Engineer: The target is adenosylmethionine decarboxylase, with this sequence: MYGPHLMLDCYGSPKSILADVSFLYEVLNELPDIIGMHKIMPPYVFRYDSKEIPEDWGVSGVVLIAESHIAIHTYPEKEYFTVDIFSCKEFDLEKAKEYIIDKFKVKRYEFHHIDRGLEFPRSMAEV

The starting minibinder is: GSSPASSASLRQLLDQLLALFDALLSGRSAVFEEEGGRAVVRVGPPADDDYDIDRVFDEAEDYVRRHFSDPELASYARGNRLMLDAMRDHVKSR

This is the structural model for those sequences.
């Protein structure tokens, strides 16, 4: 892993928003532009039904960008979702966070940010 | 555990394909395996000149073909194939 990785755990969003496939598609379609990234395909969004834990159904979505991806997983029954923005290109982490919090009506969140570069073995690719 | 239909595995498959993409973009090798009907991507050492990018994507595409052949899963099969095609094309064009 190299470059910035933003991870959000978000709580308190309305179940109707978290269950809405079209809403998630809209977010994944807009967010790359917000952070200056270029999509390499349209978003892929789908309903997930867990047979093992029936209340863990939700919506998952991903959009691939030139520098890696953005992924969102929702758990409407728990009013909870996750966002991962992984990119080797720097981006405005606060702007990404503010967009997500506003769009999803988030009440509480956990924000994690990992700057990589210290552990990336780029100089010895053949080892 | 695992269902042959694999609809319950969509999130797990997505996460593994993203791990594959991230590994290849960062110059690492990876192998695509199947354990108990579930996709397992194992990230390996930095890729060398002998690393076969097409093989890992061929194996992933074969997995999708075998596990998403039910007509009820057709939209998921299409989505996963389009994603794999985009990933392969992008990784190889760098």
């Amino acid at each position: 892993m190299y470059g910035p990785h933003l991870m959000l755990d978000c709580y308190g969003s309305p179940k109707s928003i978290l269950a809405d496939v079209s809403f998630l598609y809209e977010v994944l379609n807009e967010l790359p532009d917000i952070i200056g990234m270029h999509k390499i395909m349209p978003p892929y969004v789908f309903r997930y039904d867990s047979k093992e834990i029936p209340e863990d159904w939700g919506v998952s979505g991903v959009v691939l960008i030139a520098e890696s991806h953005i992924a969102i997983h929702t758990y409407p029954e728990k009013e909870y979702f996750t966002v991962d923005i992984f990119s080797c290109k720097e981006f405005d982490l606060e702007k990404a966070k503010e967009y997500i919090i506003d769009k999803f009506k988030v009440k509480r969140y956990e924000f994690h940010h990992i700057d990589r570069g210290l552990e990336f073995p780029r100089s010895m690719a053949e080892v | 555990g695992s269902s042959p239909a694999s609809s319950a595995s969509l999130r797990q498959l997505l996460d593994q394909l993203l791990a594959l993409f991230d590994a290849l973009l960062s110059g690492r090798s990876a192998v695509f395996e199947e354990e108990g009907g579930r996709a397992v991507v194992r990230v390996g050492p930095p890729a060398d000149d002998d690393y076969d990018i097409d093989r890992v994507f061929d194996e992933a595409e074969d997995y999708v073909r075998r596990h998403f052949s039910d007509p009820e899963l057709a939209s998921y099969a299409r989505g996963n194939r389009l994603m794999l095609d985009a990933m392969r094309d992008h990784v190889k064009s760098r």

Analyst: All structures and binding outcomes here are computed, not measured.

Engineer: In the binder's third helix, Met87 rests on target Leu64. What does Met87Tyr do?

Analyst: Predicted binding is much weaker, so the starting design stays the reference. The tyrosine reaches target Ile40 as well as Leu64, but its rigid, polar-tipped ring probably suits this greasy patch less than flexible methionine.

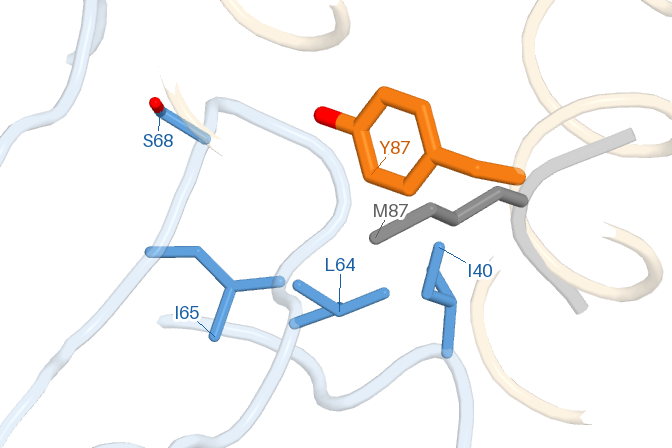
Met87Tyr beside target Ile40, Leu64, Ile65 and Ser68, with the old side chain gray, the new one orange and target residues blue. These views use one predicted model apiece and draw its polar contacts as dashes; the text follows the consensus of the predictions, so the two can differ.

Engineer: Leu18, in the binder's first helix, lies against target Val62 and His69. What about Leu18Phe?

Analyst: It ranks worse and is dropped. The ring adds target Leu64, but binder Leu14 loses target Val62, and binder Arg11 loses hydrogen bonds to the target backbone. The extra bulk may nudge the helix out of place.

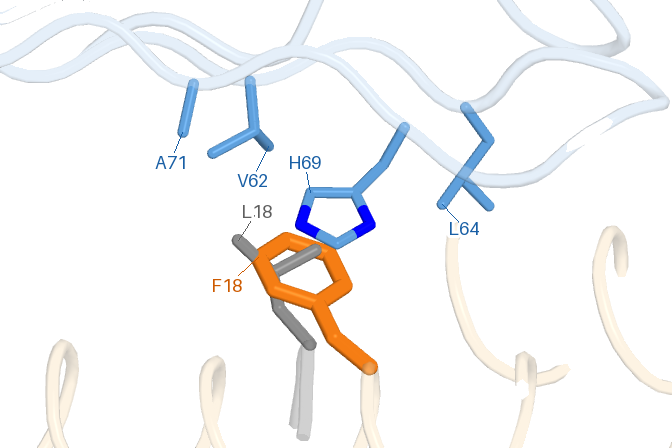
Leu18Phe with target Val62, Leu64, His69 and Ala71.

Engineer: And Ala86Gly, where the binder's third helix meets target Met41?

Analyst: Predicted binding is essentially unchanged, and the reference keeps alanine. Glycine only grazes target Ile40 and Met41, and binder Met83 loses some packing, so this methyl group appears to matter little.

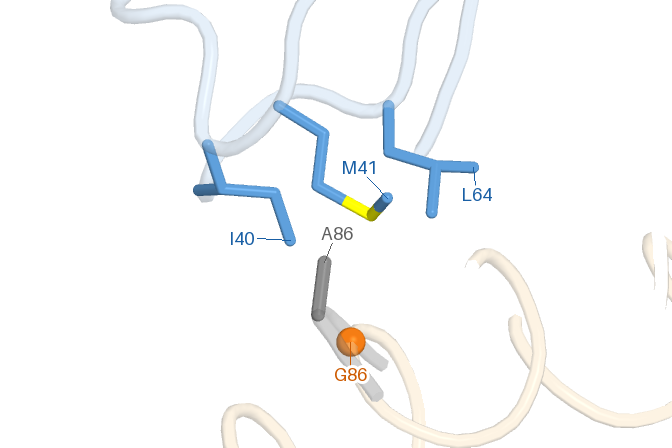
Ala86Gly with target Ile40, Met41 and Leu64.

Engineer: Ala8His/Phe21Met/Leu25Tyr changes the first helix. Ala8 skims target Tyr48 and Asp49, Phe21 packs against target Leu64 and Ser68, and Leu25 against that same serine.

Analyst: That gives a large predicted loss. His8 stays peripheral, Met21 keeps only target Leu64, and Tyr25 moves to target Tyr2 and Glu67. Binder Asp22 also loses its hydrogen bond to target Ser68. Loosening around that serine may be the cost, though no single mutation can be blamed.

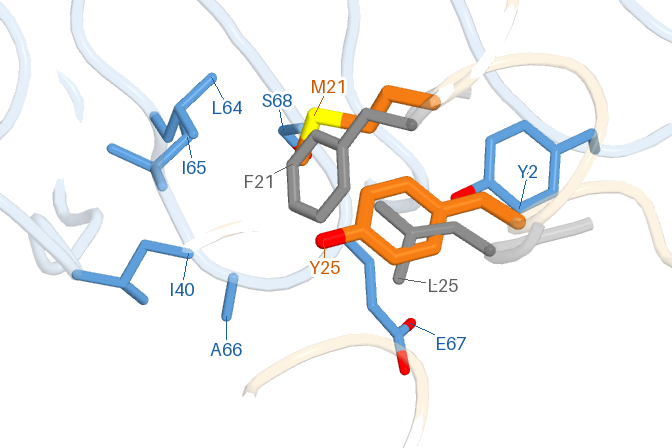
Leu25Tyr and Phe21Met with target Tyr2, Ile40, Leu64 and the Ile65 to Ser68 loop.

Engineer: Val31, on the binder's first strand, has no lasting contact with the target. How does Val31Ser fare?

Analyst: Predicted binding is improved, and this mutant becomes the reference. Serine makes no steady contact either, so the interface doesn't explain the gain.

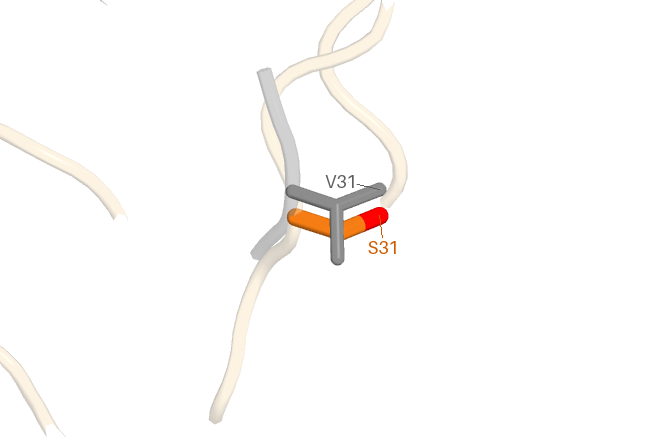
Val31Ser, with no target residue near enough to draw.

Engineer: What about Phe21Lys/Tyr76Gly/Gly79Ala? Phe21 sits on target Leu64 and Ser68. In the third helix, Tyr76 lies on target Phe46 and hydrogen-bonds to the target's Arg47 backbone, while Gly79 brushes target Tyr44.

Analyst: The modelled interaction gets much weaker. Lys21 touches target Leu64 and His69, and Ala79 packs on target Tyr44, but Gly76 loses hold. Removing both aromatic rings and putting a charge beside leucine are plausible causes, which this mutant can't separate.

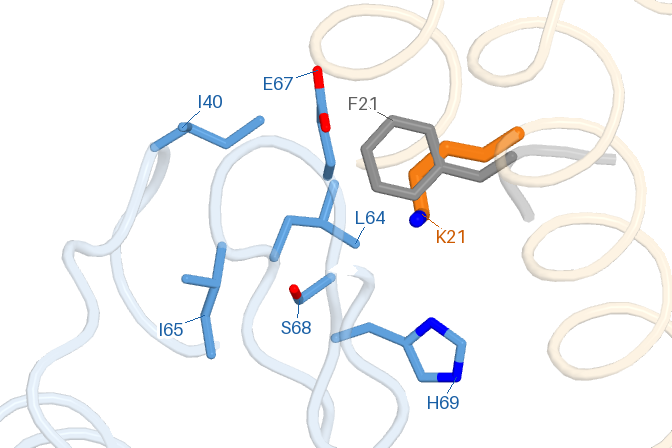
Phe21Lys with target Ile40, Leu64, Ile65, Glu67, Ser68 and His69.

Engineer: Binder Leu25 packs against target Ser68. What happens with Leu25Phe alone?

Analyst: It ranks far worse. The ring leaves the serine and only skims target Ala66 and Cys88. Tyrosine also left that serine, suggesting that aromatic rings fit poorly here.

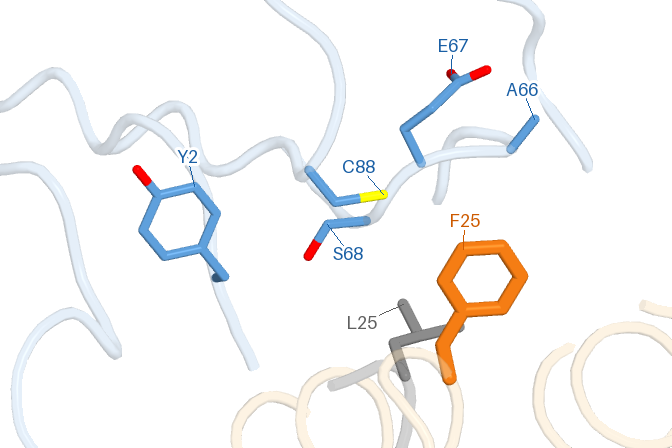
Leu25Phe with target Tyr2, Ala66, Glu67, Ser68 and Cys88.

Engineer: His90, in the binder's third helix, contacts target Ile40 and Ala66 and hydrogen-bonds to the Ala66 backbone. And His90Ile?

Analyst: Predicted binding is sharply reduced. The binder shifts, leaving Ile90 just brushing target Phe46, while binder Phe21 and Asp22 lose target Ser68. Isoleucine's side chain cannot hydrogen-bond, and histidine's combination of shape and polarity probably helps fix the orientation.

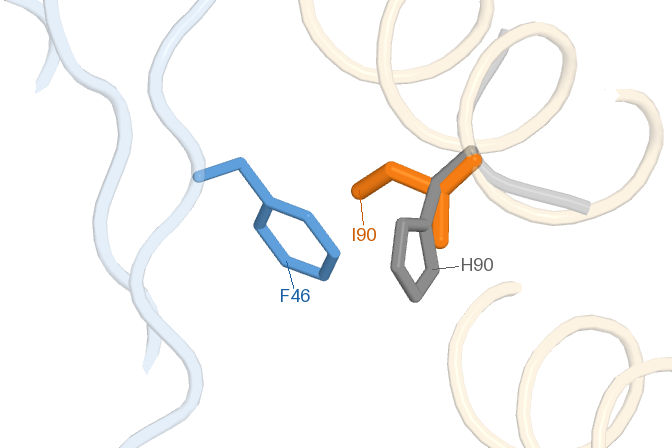
His90Ile with target Phe46, the reference binder overlaid on the mutant's pose.

Engineer: Take Leu10Phe/Leu14Asn/Asp15Ala in the first helix. Both leucines touch target Phe46, Leu14 also meets target Val62, and Asp15 grazes target His73.

Analyst: The predicted loss is large, and the mutant has no reliable placement on the target. A polar asparagine on a hydrophobic surface, or crowding by phenylalanine, could be responsible, but there are no trustworthy contacts to check.

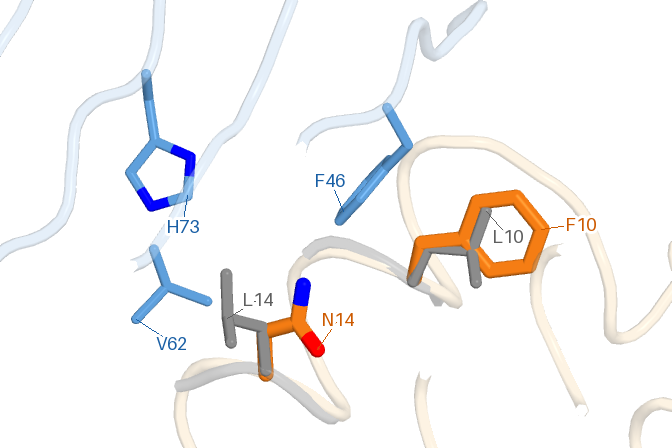
Leu14Asn and Leu10Phe, overlaid on the reference pose, with target Phe46, Val62 and His73.

Engineer: Asn80, in the binder's third helix, lightly touches target Tyr44. What does Asn80Gly do?

Analyst: Predicted binding is weaker, so it isn't kept. Glycine touches the tyrosine just as lightly, and the contacts offer no explanation. Glycine's tendency to destabilize helices might contribute.

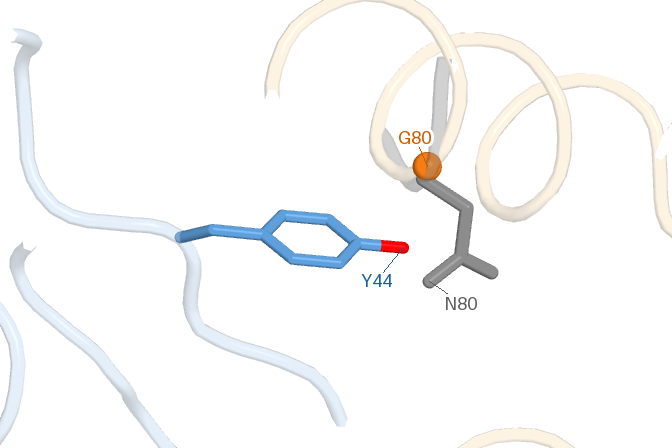
Asn80Gly with target Tyr44.

Engineer: And Leu10Ala/Arg55Ala/Asn80Gly together? Leu10 lies on target Phe46, Arg55 in the second helix has no steady partner on the target, and Asn80 grazes target Tyr44.

Analyst: This is a predicted gain, and all three mutations enter the reference. Ala10 still packs on target Phe46, while Ala55 and Gly80 stay marginal. Binder Arg11 now reaches Phe46 too, giving up hydrogen bonds to target Val59, Ser60 and Thr74. Binder Phe21 gains target Ile40, and binder Leu82 gains target Met41.

A smaller residue 10 may let the helices settle differently. Since Asn80Gly alone ranks worse, the benefit presumably comes from the other mutations or from the combination.

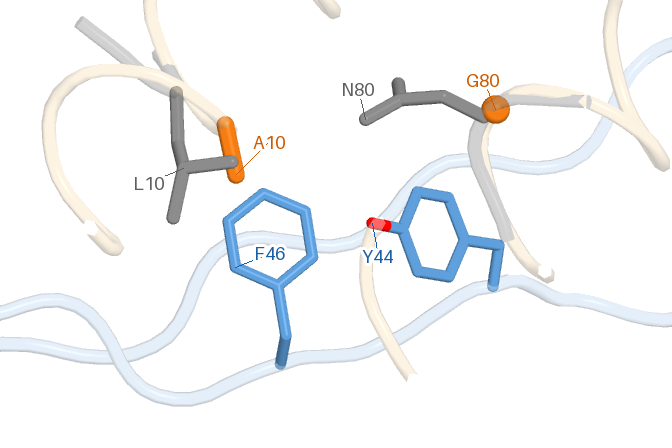
Leu10Ala and Asn80Gly with target Tyr44 and Phe46.

Engineer: How about Ala10Ser/Leu18Met/Ser26Arg? Along the first helix, Ala10 meets target Phe46, Leu18 meets target Val62 and His69, and Ser26 meets target Tyr2 and Phe120.

Analyst: It ranks much worse. Ser10 keeps its contact, Met18 adds target Leu64, and Arg26 trades target Phe120 for Phe86 and Cys88. Binder Asp22 loses a salt bridge to target Arg116, and binder Arg11 lets go of target Phe46. The new arginine may disturb that charge pair, though the other mutations could share the cost.

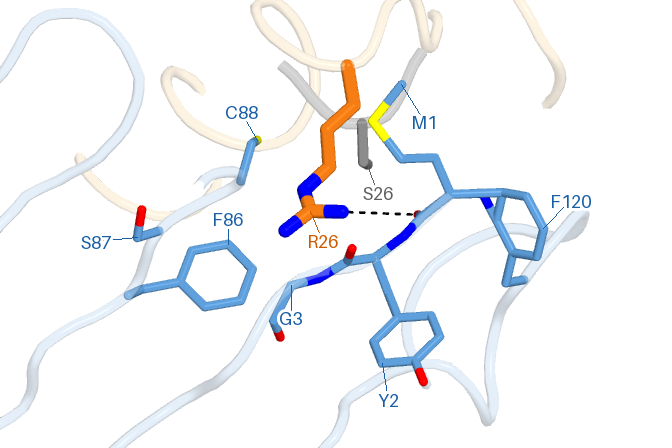
Ser26Arg with target Met1, Tyr2, Gly3, Phe86, Ser87, Cys88 and Phe120.

Engineer: Consider Asp22Asn/Tyr76Val/His90Tyr. Asp22 hydrogen-bonds to target Ser68 and His69, rests on target Phe86 and pairs with target Arg116. Tyr76 holds target Phe46 and the Arg47 backbone, and His90 holds target Ile40 and Ala66.

Analyst: Predicted binding is greatly reduced. Neutral Asn22 loses the salt bridge and the bond to target Ser68. Val76 keeps target Phe46 but not Arg47, and Tyr90 swaps its hydrogen bond to target Ala66 for bonds to Glu67. The new bonds apparently don't compensate, though each mutation's share is unknown.

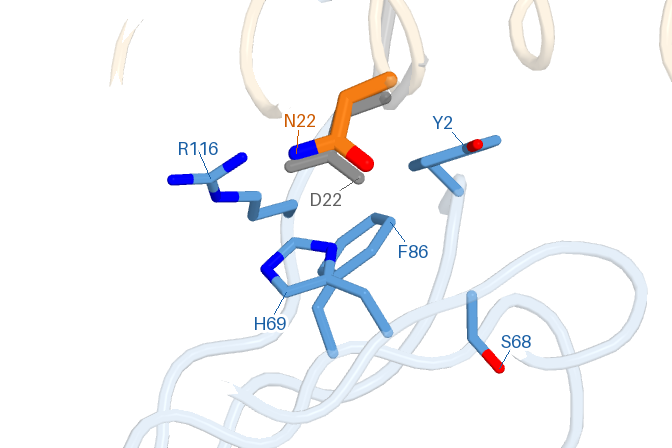
Asp22Asn with target Tyr2, Ser68, His69, Phe86 and Arg116.

Engineer: Binder Ala10 sits against target Phe46. What does Ala10Gly do?

Analyst: The modelled interaction gets far weaker. Glycine makes no steady contact, and binder Leu82 loses target Met41 and Pro42. The methyl group likely provides both a nonpolar contact with the ring and support for the helix.

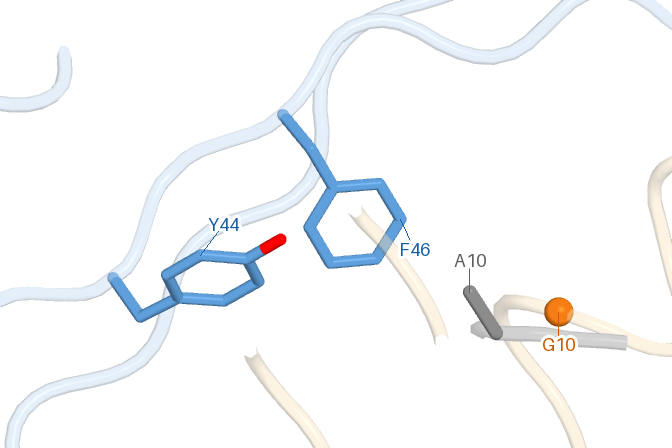
Ala10Gly with target Tyr44 and Phe46.

Engineer: Gln12 is also in the first helix, with no stable target contact. And Gln12His?

Analyst: It ranks about the same, so the reference stands. Histidine finds no partner either. Binder Ser26 slips off target Phe120 at no evident cost, suggesting that contact is minor.

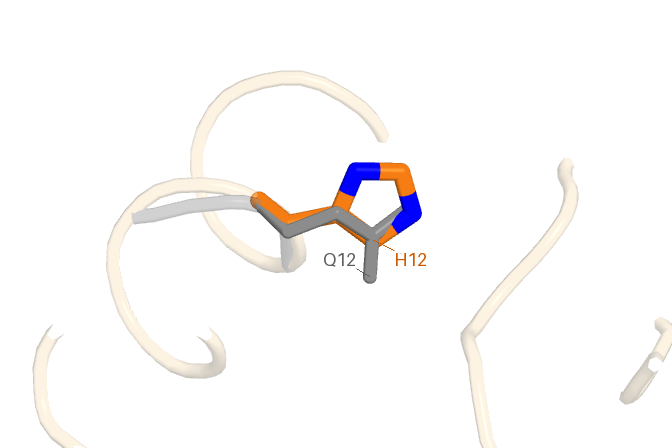
Gln12His, with no target residue within drawing range.

Engineer: What of Phe21Trp/Leu25Ile/Met83Gln? Phe21 covers target Ile40, Leu64 and Ser68, and Leu25 touches target Tyr2 and Ser68. Met83, in the third helix, lies on target Met41, Tyr44 and Val62.

Analyst: Predicted binding is far weaker, with no dependable docked position. A bigger ring, branching near the backbone or an amide among hydrophobic residues could each spoil the fit, but the cause is unresolved.

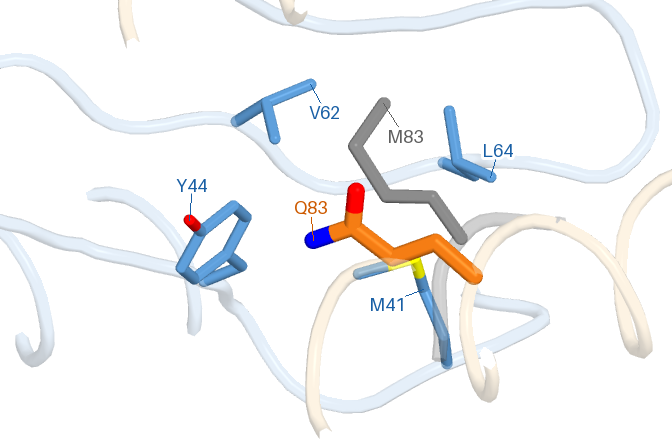
Met83Gln, overlaid on the reference pose, with target Met41, Tyr44, Val62 and Leu64.

Engineer: And Ser6Ala/Arg11His/Arg28Gln? Ser6, in a loop, brushes target Lys51, and Arg28, on the first strand, has no steady contact. Arg11 packs on target Phe46, Tyr48 and His73 and hydrogen-bonds to target Tyr48, His73 and Tyr75.

Analyst: It brings a large predicted loss. His11 retains only target His73, Ala6 makes no lasting contact, and Gln28 skims target Pro121. Histidine probably lacks the reach to span this aromatic cluster, making it the likeliest cause, although it isn't tested alone.

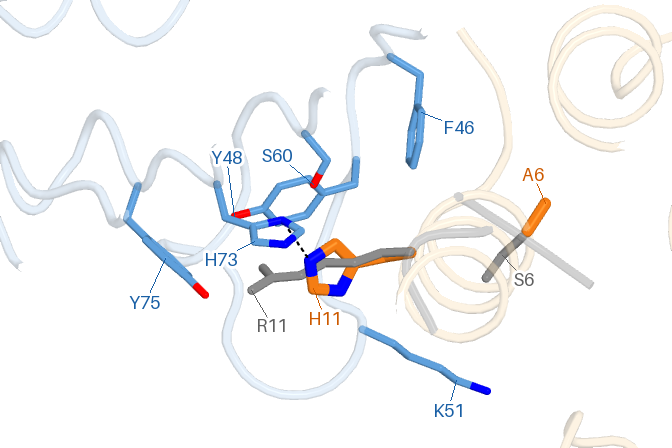
Arg11His and Ser6Ala with target Phe46, Tyr48, Lys51, Ser60, His73 and Tyr75.

Engineer: Which design comes out best overall?

Analyst: The one carrying Leu10Ala/Val31Ser/Arg55Ala/Asn80Gly, which ranks better than the start and has a confidently predicted interface. Its sequence is: GSSPASSASARQLLDQLLALFDALLSGRSASFEEEGGRAVVRVGPPADDDYDIDAVFDEAEDYVRRHFSDPELASYARGGRLMLDAMRDHVKSR

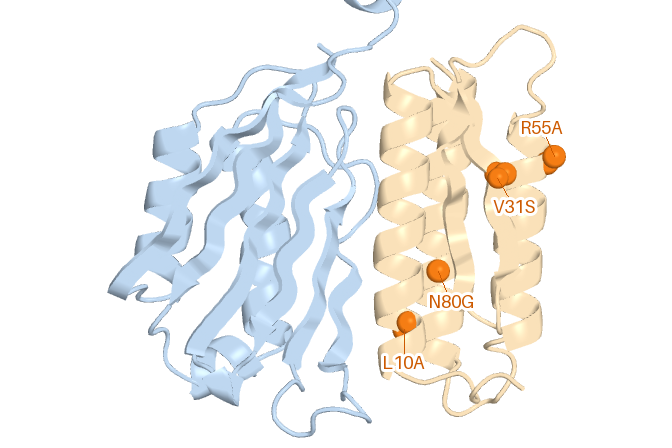
The final complex, with the target pale blue, the binder pale orange and side chains that differ from the start as orange spheres.

Engineer: So what does this target want from a binder?

Analyst: The predictions favor two helices laying well-fitted nonpolar side chains across target Ile40, Met41, Tyr44, Phe46, Val62 and Leu64. Single mutations support binder Ala10 over glycine, Leu18 and Leu25 over phenylalanine, and Met87 over tyrosine. Binder Leu14, Phe21, Tyr76 and Met83 complete that surface, though their evidence comes only from combined mutations.

Around it, the predictions favor specific polar partners. Binder His90 bonds to the target's Ala66 backbone. Less certainly, position 11 wants a long arginine among target Tyr48, His73 and Tyr75, and position 22 an acid facing target Ser68, His69 and Arg116.

They disfavor aromatic rings at binder positions 18, 25 and 87, glycine at 10, isoleucine at 90, and probably polar groups in the hydrophobic center. Extra contacts alone don't ensure stronger predicted binding, while a change away from the interface, like Val31Ser, can still help.